# Fitting a nanobody to a pyruvate kinase C-terminal domain-containing protein

A tyrosine on a glycine-flanked loop is the landmark of this site on the target, a pyruvate kinase C-terminal domain-containing protein. Around it, helices, strands and other loops present a mixture of charged, polar and hydrophobic side chains.

Target sequence: MPNEVWKTVYFEKAGRENTDETLSLAKERAEKLGIRNVVIASITGATGVKASEVFKGFNLVVVTSVAGFEEPNVQNFLPGNRAIIGESGAKMATAAHAFGTLGRAVRKKFNTIQVDEIIANVLRLFGQGVKVACEVSCMAVDAGLLRTDEDAVAIGGTKYGSDTAIIIRPSNTHTFFDARIREIICKPRL

Starting nanobody: QVQLVESGGGLVQAGGSLRLSCAASGFTGDIDYMRWYRQAPGKEREWVAAIDVEEGVKYYADSVKGRFTISRDNAKNTVYLQMNSLKPEDTAVYYCNVLQALNEFSAKNYWGQGTQVTVSA

Modelled complex:
């Protein structure tokens, strides 16, 4: 087969102003490749609601922030958004973050950087959105909501909203080096 | 340096109204959400209402829908909670909260000191 040529879109500014374009580019590429699996990070669910509209008919997984990330027993996901996402047929996962769970605890207690934090920082060479996209893909697999033998679109961002989309063959967290980032659909130039 | 200052609490009879305000200052970045929570004696703190600062989308807990209205003065980083048709079960300390996203996956929460609302039968 001949080599495929496809575009990557580079945003001049990182951040939430890129959300609608990120979702549109991700859908375009997923449809072109026949990929039906989509995973997206969402703190309050607002981005998840937008994704549930864009990705009707897809296997959409919305990954929330872990409860108690900053303050114990606090979840930032808004109940109204949870209902909308659930009614769309999208799935939600809430769990410990793949790149900063026990490693964060060890660093905070003993002031020693951990392997998962190093991995996260290597991924941040491509931007925060690539790190988040990889992270939520592992979390979704660990939750049983994505398969490791099918490609997925993974969507992340620098802060609130989305500015990064990749094609990934996902893995479990404990087998992360089996994952394959196949394409970068869009990201901030940096 | 970050400060959230609530005001407008007080004693009111059932069926009455109060307007709470929260002035936010000292933030060194964009605020993503301004929110109201409340805590009655012996109960867990519960979410009441939220506003997305940029898009203006408003969210309400079912227990207050149709009675409470959240609004914001964009120029002053001040959020309001208009509370109408108050019931004794609305008696609580009301807390202002600011959510500031670090990325899609994590955020910081900032809390005010609270203002007491007491609704008498």
């Amino acid at each position: 087969m001949p080599n495929e040529v496809w575009k990557t879109v580079y945003f001049e500014k990182a951040g939430r102003e890129n959300t609608d374009e990120t979702l549109s580019l991700a859908k375009e590429r997923a449809e072109k490749l026949g990929i039906r699996n989509v995973v997206i990070a969402s703190i309050t669910g607002a981005t998840g609601v937008k994704a549930s509209e864009v990705f009707k008919g897809f296997n959409l997984v919305v990954v929330t922030s872990v409860a108690g990330f900053e303050e114990p027993n606090v979840q930032n996901f808004l109940p109204g958004n949870r209902a909308i996402i659930g009614e769309s047929g999208a799935k939600m996962a809430t769990a410990a973050h793949a790149f900063g769970t026990l490693g964060r605890a060890v660093r905070k207690k003993f002031n020693t950087i951990q392997v998962d934090e190093i991995i996260a920082n290597v991924l941040r060479l491509f931007g925060q959105g690539v790190k988040v996209a990889c992270e939520v893909s592992c979390m979704a697999v660990d939750a049983g909501l994505l398969r490791t033998d099918e490609d997925a679109v993974a969507i992340g961002g620098t802060k609130y909203g989305s500015d990064t989309a990749i094609i990934i063959r996902p893995s479990n967290t404990h087998t992360f080096f089996d994952a394959r980032i196949r394409e970068i659909i869009c990201k901030p130039r940096l | 340096q970050v400060q959230l200052v609530e005001s407008g609490g007080g004693l009111v009879q059932a069926g009455g109204s109060l307007r709470l305000s929260c002035a936010a200052s000292g933030f060194t970045g964009d605020i993503d959400y301004m929110r109201w929570y409340r805590q009655a004696p012996g109960k867990e703190r519960e979410w009441v209402a939220a506003i997305d600062v940029e898009e203006g989308v408003k969210y309400y807990a079912d227990s207050v829908k149709g009675r409470f209205t959240i609004s914001r003065d964009n120029a002053k980083n001040t959020v309001y909670l208009q509370m109408n048709s108050l019931k004794p079960e609305d008696t609580a300390v009301y807390y202002c909260n600011v959510l500031q996203a670090l990325n899609e996956f994590s955020a910081k929460n900032y809390w005010g000191q609270g203002t007491q609302v007491t609704v008498s039968a």

All structures and outcomes here come from computational prediction, not from measurement. Residues are numbered sequentially along each chain, with no antibody numbering scheme. Each mutant is made from, and compared with, the best design so far, called the baseline.

## 1. Asp32 to Leu

What happens when the binder's Asp32, in CDR1, becomes Leu?

Result: The modelled interface deteriorates sharply. Asp32 forms a salt bridge with the target's Arg16 and rests against Tyr160, the landmark tyrosine. With Leu, the binder cannot be placed reliably, so there are no new contacts to inspect. A hydrophobic side chain may be a poor substitute for a polar one so near an arginine. The starting design remains the baseline.

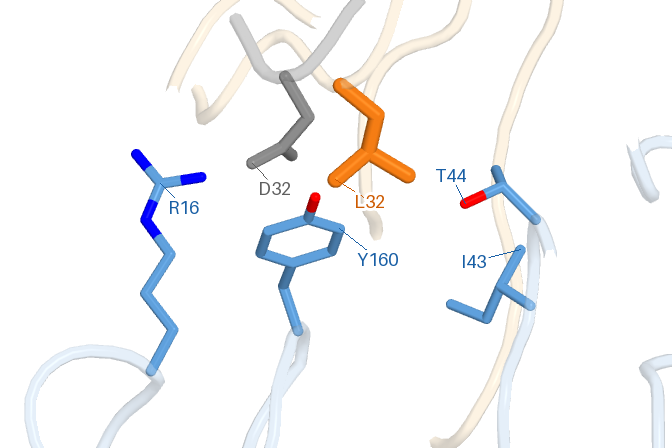
Asp32 to Leu, with the old side chain in gray, the new one in orange, and the target's Arg16, Ile43, Thr44 and Tyr160 in blue. Dashes in these pictures mark polar contacts in a single prediction; some don't hold up in repeat predictions, and the text doesn't count them.

## 2. Tyr33 to Ser, Arg35 to Tyr, Ala101 to Ser, Phe105 to Trp

How does the binder fare with these substitutions across CDR1 and CDR3?

Result: The modelled interface deteriorates greatly, and the mutant is dropped. In the baseline, Tyr33 hydrogen-bonds to the target's Thr44 and lies against its Leu78 and Tyr160. Arg35 grazes target Asn76, Ala101 touches Tyr160, and Phe105 occupies a target pocket lined by Ala41, Val63, Thr64, Ser65, His97 and Val136. The mutant has no dependable pose. Losing the ring at 33 or crowding the pocket could explain this, but neither is tested alone.

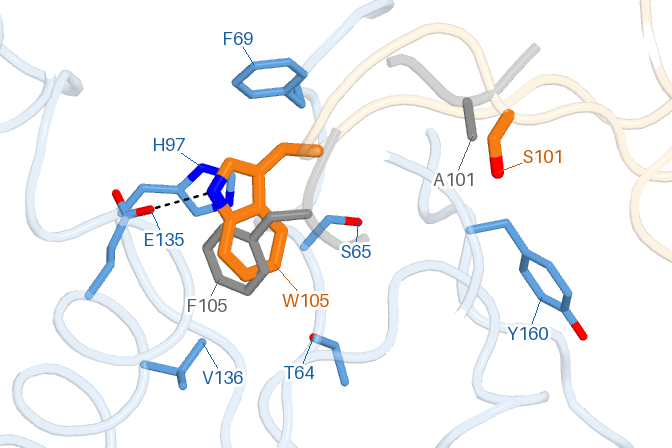
Phe105 to Trp and Ala101 to Ser, with target residues including Ser65, His97, Val136 and Tyr160.

## 3. Phe105 to Leu

What follows from changing only Phe105, in the binder's CDR3, to Leu?

Result: The modelled interface improves greatly. Leu105 keeps the contacts with the target's Ala41, Val63 and Val136, trades Thr64 and His97 for Val132 and Glu135, and makes a backbone hydrogen bond to Ser65. Its neighbours gain too: Asn103 reaches target Val132, while Glu104 meets target Ser42 and hydrogen-bonds to the backbone of Ile43. Binder Tyr33 loses touch with target Leu78.

A smaller aliphatic side chain probably suits this valine-rich pocket and lets the adjoining loop settle closer. Leu105 is carried forward.

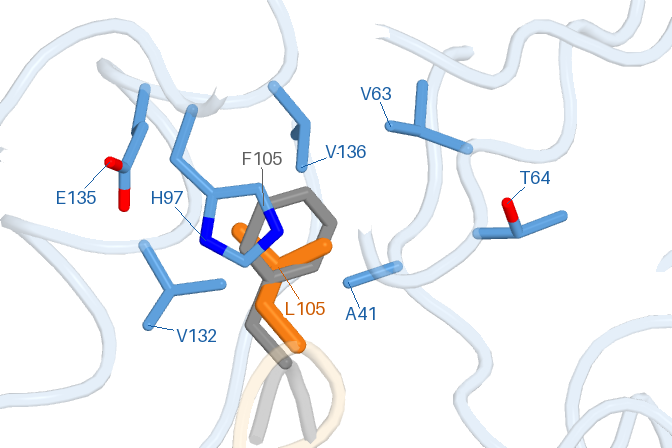
Phe105 to Leu among the target's Ala41, Val63, Thr64, His97, Val132, Glu135 and Val136.

## 4. Asp32 to Asn, Ala101 to Ile

What is the effect of an amide at binder position 32 together with a branched side chain at 101?

Result: The modelled interface improves. Ile101 retains alanine's contact with target Tyr160 and also reaches target Ile43. Asn32 leans on Tyr160, as Asp32 does in this baseline, where it no longer has its salt bridge. Elsewhere, binder Glu55 takes over from Glu54 in packing against target Arg16, Asn103 meets target Lys159, and Leu105 loses its backbone hydrogen bond.

Extra hydrophobic burial at 101 is a plausible cause, although the substitutions cannot be credited separately. Both join the baseline.

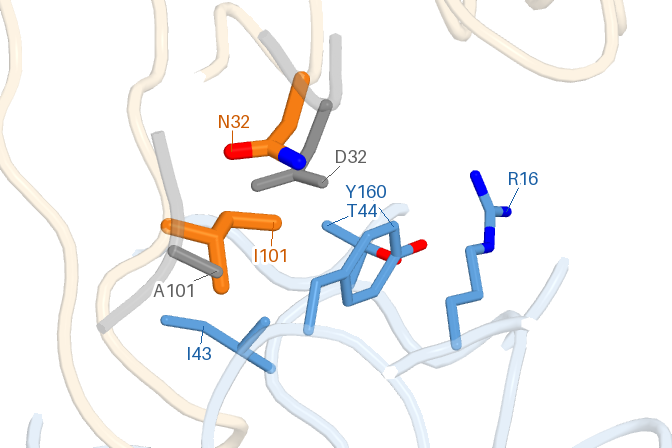
Ala101 to Ile and Asp32 to Asn beside the target's Arg16, Ile43, Thr44 and Tyr160.

## 5. Glu54 to Gly, Lys108 to Arg

What if the binder loses an acid in CDR2 and exchanges one base for another in CDR3?

Result: The modelled interface is about the same, so the baseline stands. Gly54 gives up the salt bridge to target Arg16, and Arg108 lies against target Glu70 much as the lysine does. The binder's Asp52 and Glu55 also pair with Arg16, which may make Glu54 dispensable.

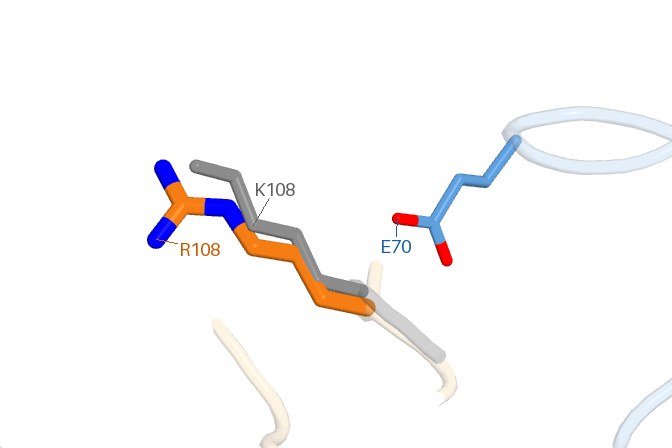
Lys108 to Arg next to the target's Glu70.

## 6. Glu54 to Asp, Glu55 to Asp

Does shortening both of these acids in the binder's CDR2 make a difference?

Result: The modelled interface holds steady. Each aspartate keeps a salt bridge with target Arg16, though position 55 no longer packs against it. Side-chain length seems to matter little while the charges can still meet. Neither substitution is kept.

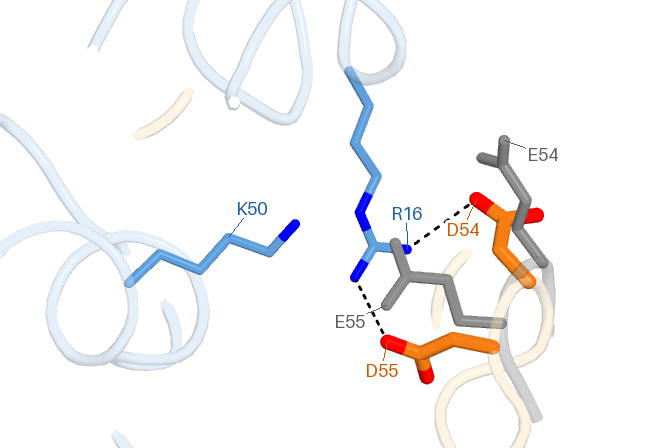
Glu54 to Asp and Glu55 to Asp near the target's Arg16 and Lys50.

## 7. Leu102 to Asp, Glu104 to Phe, Ala107 to Val, Asn109 to Tyr

How does the design respond to these changes along its CDR3?

Result: A large deterioration of the modelled interface follows, and the baseline is retained. Binder Leu102 and Ala107 only brush the target, and Asn109 makes a backbone hydrogen bond to target Glu70. Glu104 is far more involved: it nestles against the target's Ala41, Ser42, Tyr160 and Gly161, and hydrogen-bonds to Thr47 and the backbones of Ile43 and Gly161.

A phenyl ring cannot replace a carboxylate's hydrogen bonds, making Phe104 the natural suspect. The mutant yields no trustworthy pose, however, and the other substitutions may contribute.

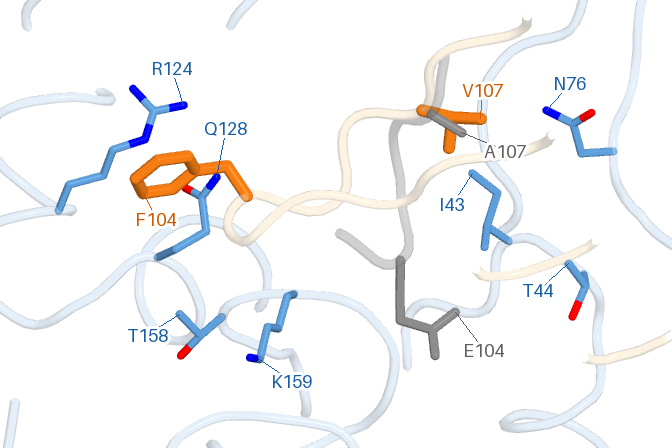
Glu104 to Phe and Ala107 to Val, laid onto the earlier design's pose, with target residues including Ile43, Thr44, Asn76 and Lys159.

## 8. Glu55 to Phe, Ile101 to Leu

What comes of an aromatic ring at binder position 55 and an isomer of isoleucine at 101?

Result: The modelled interface deteriorates markedly. Phe55 still lies against target Arg16, as Glu54 now does too, but the salt bridge from 55 is gone. Leu101 touches the same target residues as Ile101, namely Ile43 and Tyr160. The lost charge is the more visible explanation, though a poorer fit at 101 cannot be excluded. The mutant is set aside.

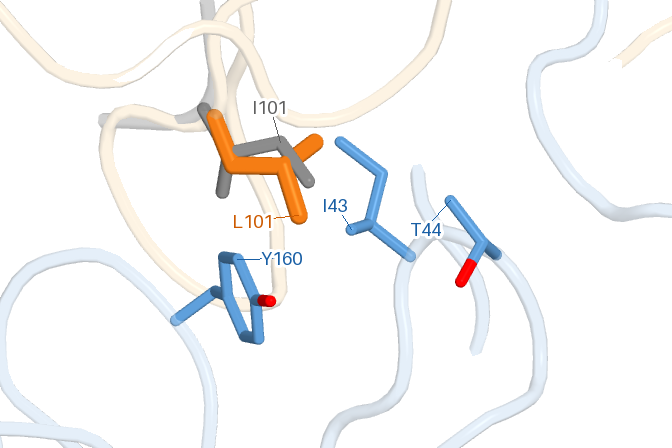
Ile101 to Leu with the target's Ile43, Thr44 and Tyr160.

## 9. Gly29 to Asp

What does an added acid at position 29 of the binder's CDR1 do?

Result: Little changes in the modelled interface, and Gly29 stays. Neither residue makes a lasting contact with the target, so the new charge apparently has no partner.

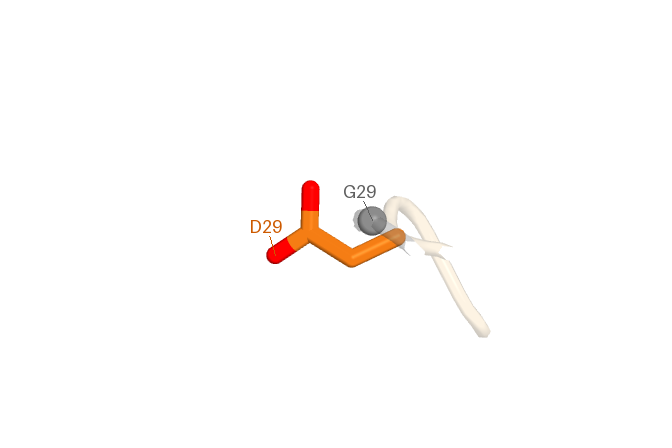
Gly29 to Asp, with no target residue close enough to be drawn.

## 10. Glu54 to Gly

How does the binder fare with Glu54 to Gly on its own?

Result: The modelled interface is essentially unchanged, and the baseline stays. The salt bridge to target Arg16 again dwindles to a glancing touch. With no second substitution to mask a loss, this shows that a salt bridge visible in a model can contribute little.

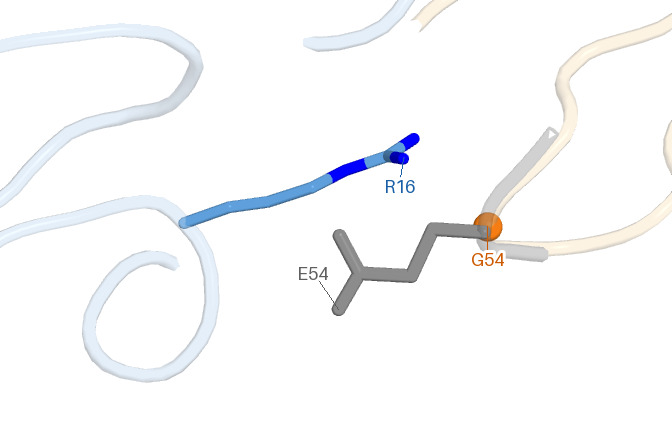
Glu54 to Gly beside the target's Arg16.

## 11. Leu102 to Thr, Leu105 to Trp

What happens when these leucines in the binder's CDR3 become Thr and Trp?

Result: The modelled interface deteriorates steeply, so both leucines remain. Position 102 is marginal before and after. Trp105 loses the target's Ala41, spreads onto its Thr64, Ser65 and His97, and hydrogen-bonds to its Glu135. Elsewhere, binder Tyr33 and Arg35 lose their hydrogen bonds to target Tyr160 and Asn76 respectively, although Asn109 gains one to Asn76.

Trp105 is not isolated here, but its contacts resemble those of the original Phe. A bulky ring may touch more of the pocket while seating the rest of the binder less well.

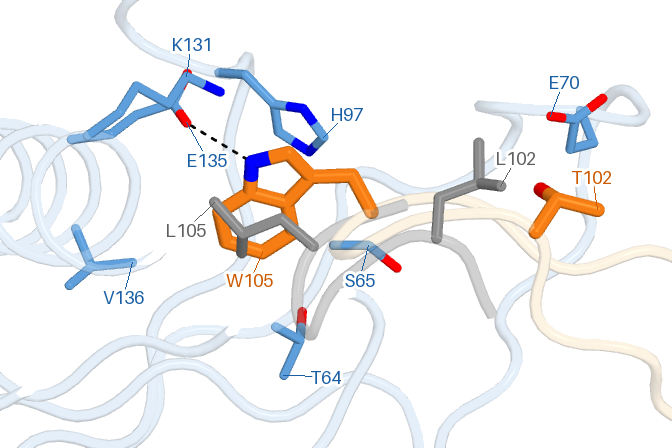
Leu105 to Trp and Leu102 to Thr, with target residues including Thr64, Ser65, Glu70, His97 and Glu135.

## 12. Leu102 to Phe

What is the effect of an aromatic side chain at binder position 102?

Result: The modelled interface stays level. Like leucine, Phe102 only skims the target's Thr158 and Lys159, and it now grazes Tyr160 as well. Binder Lys108 gains a salt bridge to target Glu70 and Asn109 a hydrogen bond to target Asn76, yet these bring no clear benefit. The baseline is unchanged.

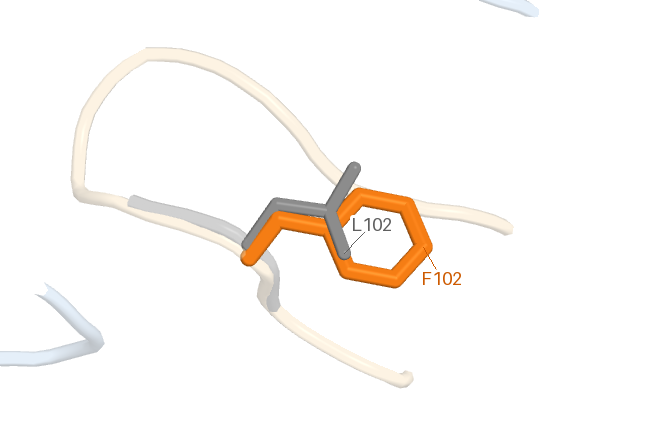
Leu102 to Phe, with no target residue near enough to appear.

## 13. Lys108 to Arg

What does Lys108 to Arg do alone in the binder's CDR3?

Result: There is no appreciable change in the modelled interface. Either side chain rests against target Glu70, suggesting that both long, positive residues serve similarly in this setting. The baseline keeps Lys108.

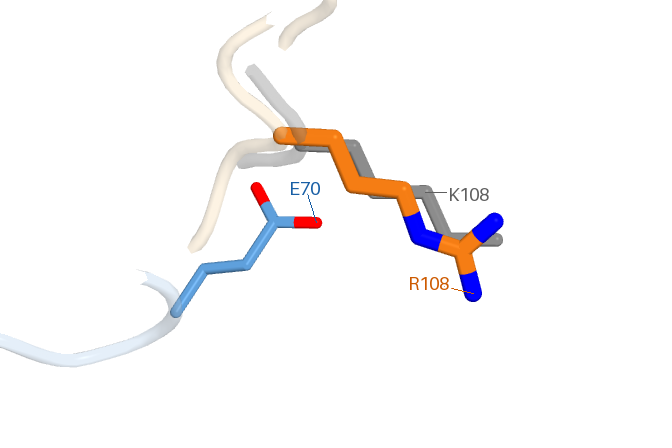
Lys108 to Arg alongside the target's Glu70.

## 14. Asn32 to Ile, Arg35 to His, Ile101 to Tyr, Ser106 to Trp

How do these substitutions in the binder's CDR1 and CDR3 play out together?

Result: The modelled interface deteriorates severely, and none is adopted. In the baseline, Asn32 and Ile101 both touch target Tyr160, Arg35 hydrogen-bonds to target Asn76, and Ser106 sits against target Phe69. No reliable arrangement emerges for the mutant. Large rings at 101 and 106 may crowd the surface, and Ile32 recalls the hydrophobic Leu32, but the cause is unresolved.

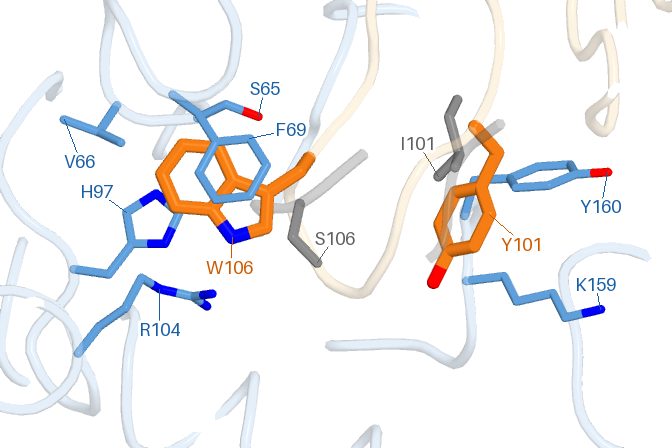
Ser106 to Trp and Ile101 to Tyr, with target residues including Ser65, Phe69, His97, Lys159 and Tyr160.

## 15. Val57 to Thr, Leu102 to Phe, Ala107 to Gly, Lys108 to Arg

How do these substitutions in the binder's CDR2 and CDR3 behave in combination?

Result: The modelled interface improves, and all four are kept. Position 57 has no persistent target contact, and 102 and 107 touch only lightly before and after. Arg108 now forms a salt bridge with target Glu70. Binder Glu104 adds packing against target Thr47, and Asn109 exchanges its backbone hydrogen bond to Glu70 for a hydrogen bond to target Asn76.

Phe102 and Arg108 are each neutral alone, so the gain presumably needs Thr57, Gly107 or some combination of the substitutions. Glycine might let the loop adjust, but no mutant tests that separately.

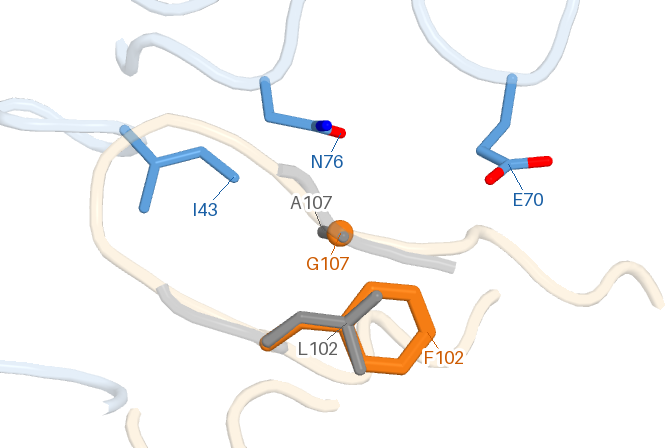
Ala107 to Gly and Leu102 to Phe with the target's Ile43, Glu70 and Asn76.

## The resulting design and what the target wants

Mutant 15 is the best overall, with a confidently predicted interface that is greatly improved over the start. It carries Asp32 to Asn, Val57 to Thr, Ala101 to Ile, Leu102 to Phe, Phe105 to Leu, Ala107 to Gly and Lys108 to Arg.

Final sequence: QVQLVESGGGLVQAGGSLRLSCAASGFTGDINYMRWYRQAPGKEREWVAAIDVEEGTKYYADSVKGRFTISRDNAKNTVYLQMNSLKPEDTAVYYCNVLQIFNELSGRNYWGQGTQVTVSA

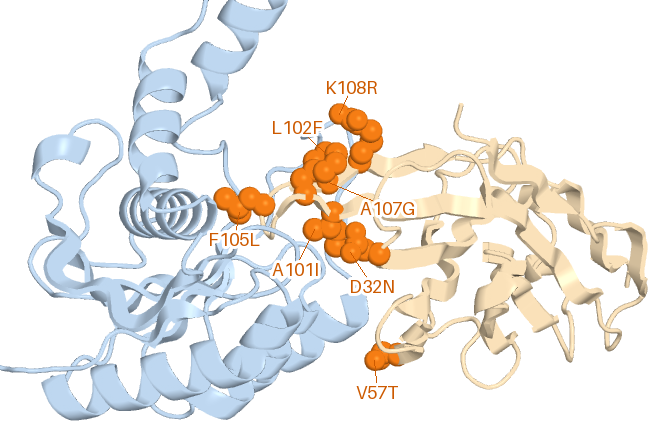
The whole final complex, with the target in pale blue, the binder in pale orange and the side chains that differ from the start as orange spheres.

The predictions favor an interface centred on CDR3. The clearest preference is for Leu at binder position 105, against the target's Ala41, Val132 and Val136. Beside it, the best design has Glu104 hydrogen-bonding to the target's backbone and Thr47, and Ile101 covering the target's Ile43 and Tyr160. It has small residues at 106 and 107, and a positive one at 108 facing target Glu70.

Around this core, the predictions favor a small polar residue at binder position 32 and acids at 52 and 55 facing target Arg16. The best design also retains Tyr33 against the target's Thr44 and Tyr160, Arg35 and Asn109 at its Asn76, and Trp47 and Tyr59 on its Leu78. Most of these roles are inferred from contacts or combined substitutions. Binder positions 29, 54 and 102 tolerate the single changes tried.

The modelled results argue against Leu at 32 and aromatic bulk at 105. Less certainly, they also argue against removing the ring at 33, replacing the acids at 55 or 104 with Phe, and placing large rings at 101 or 106.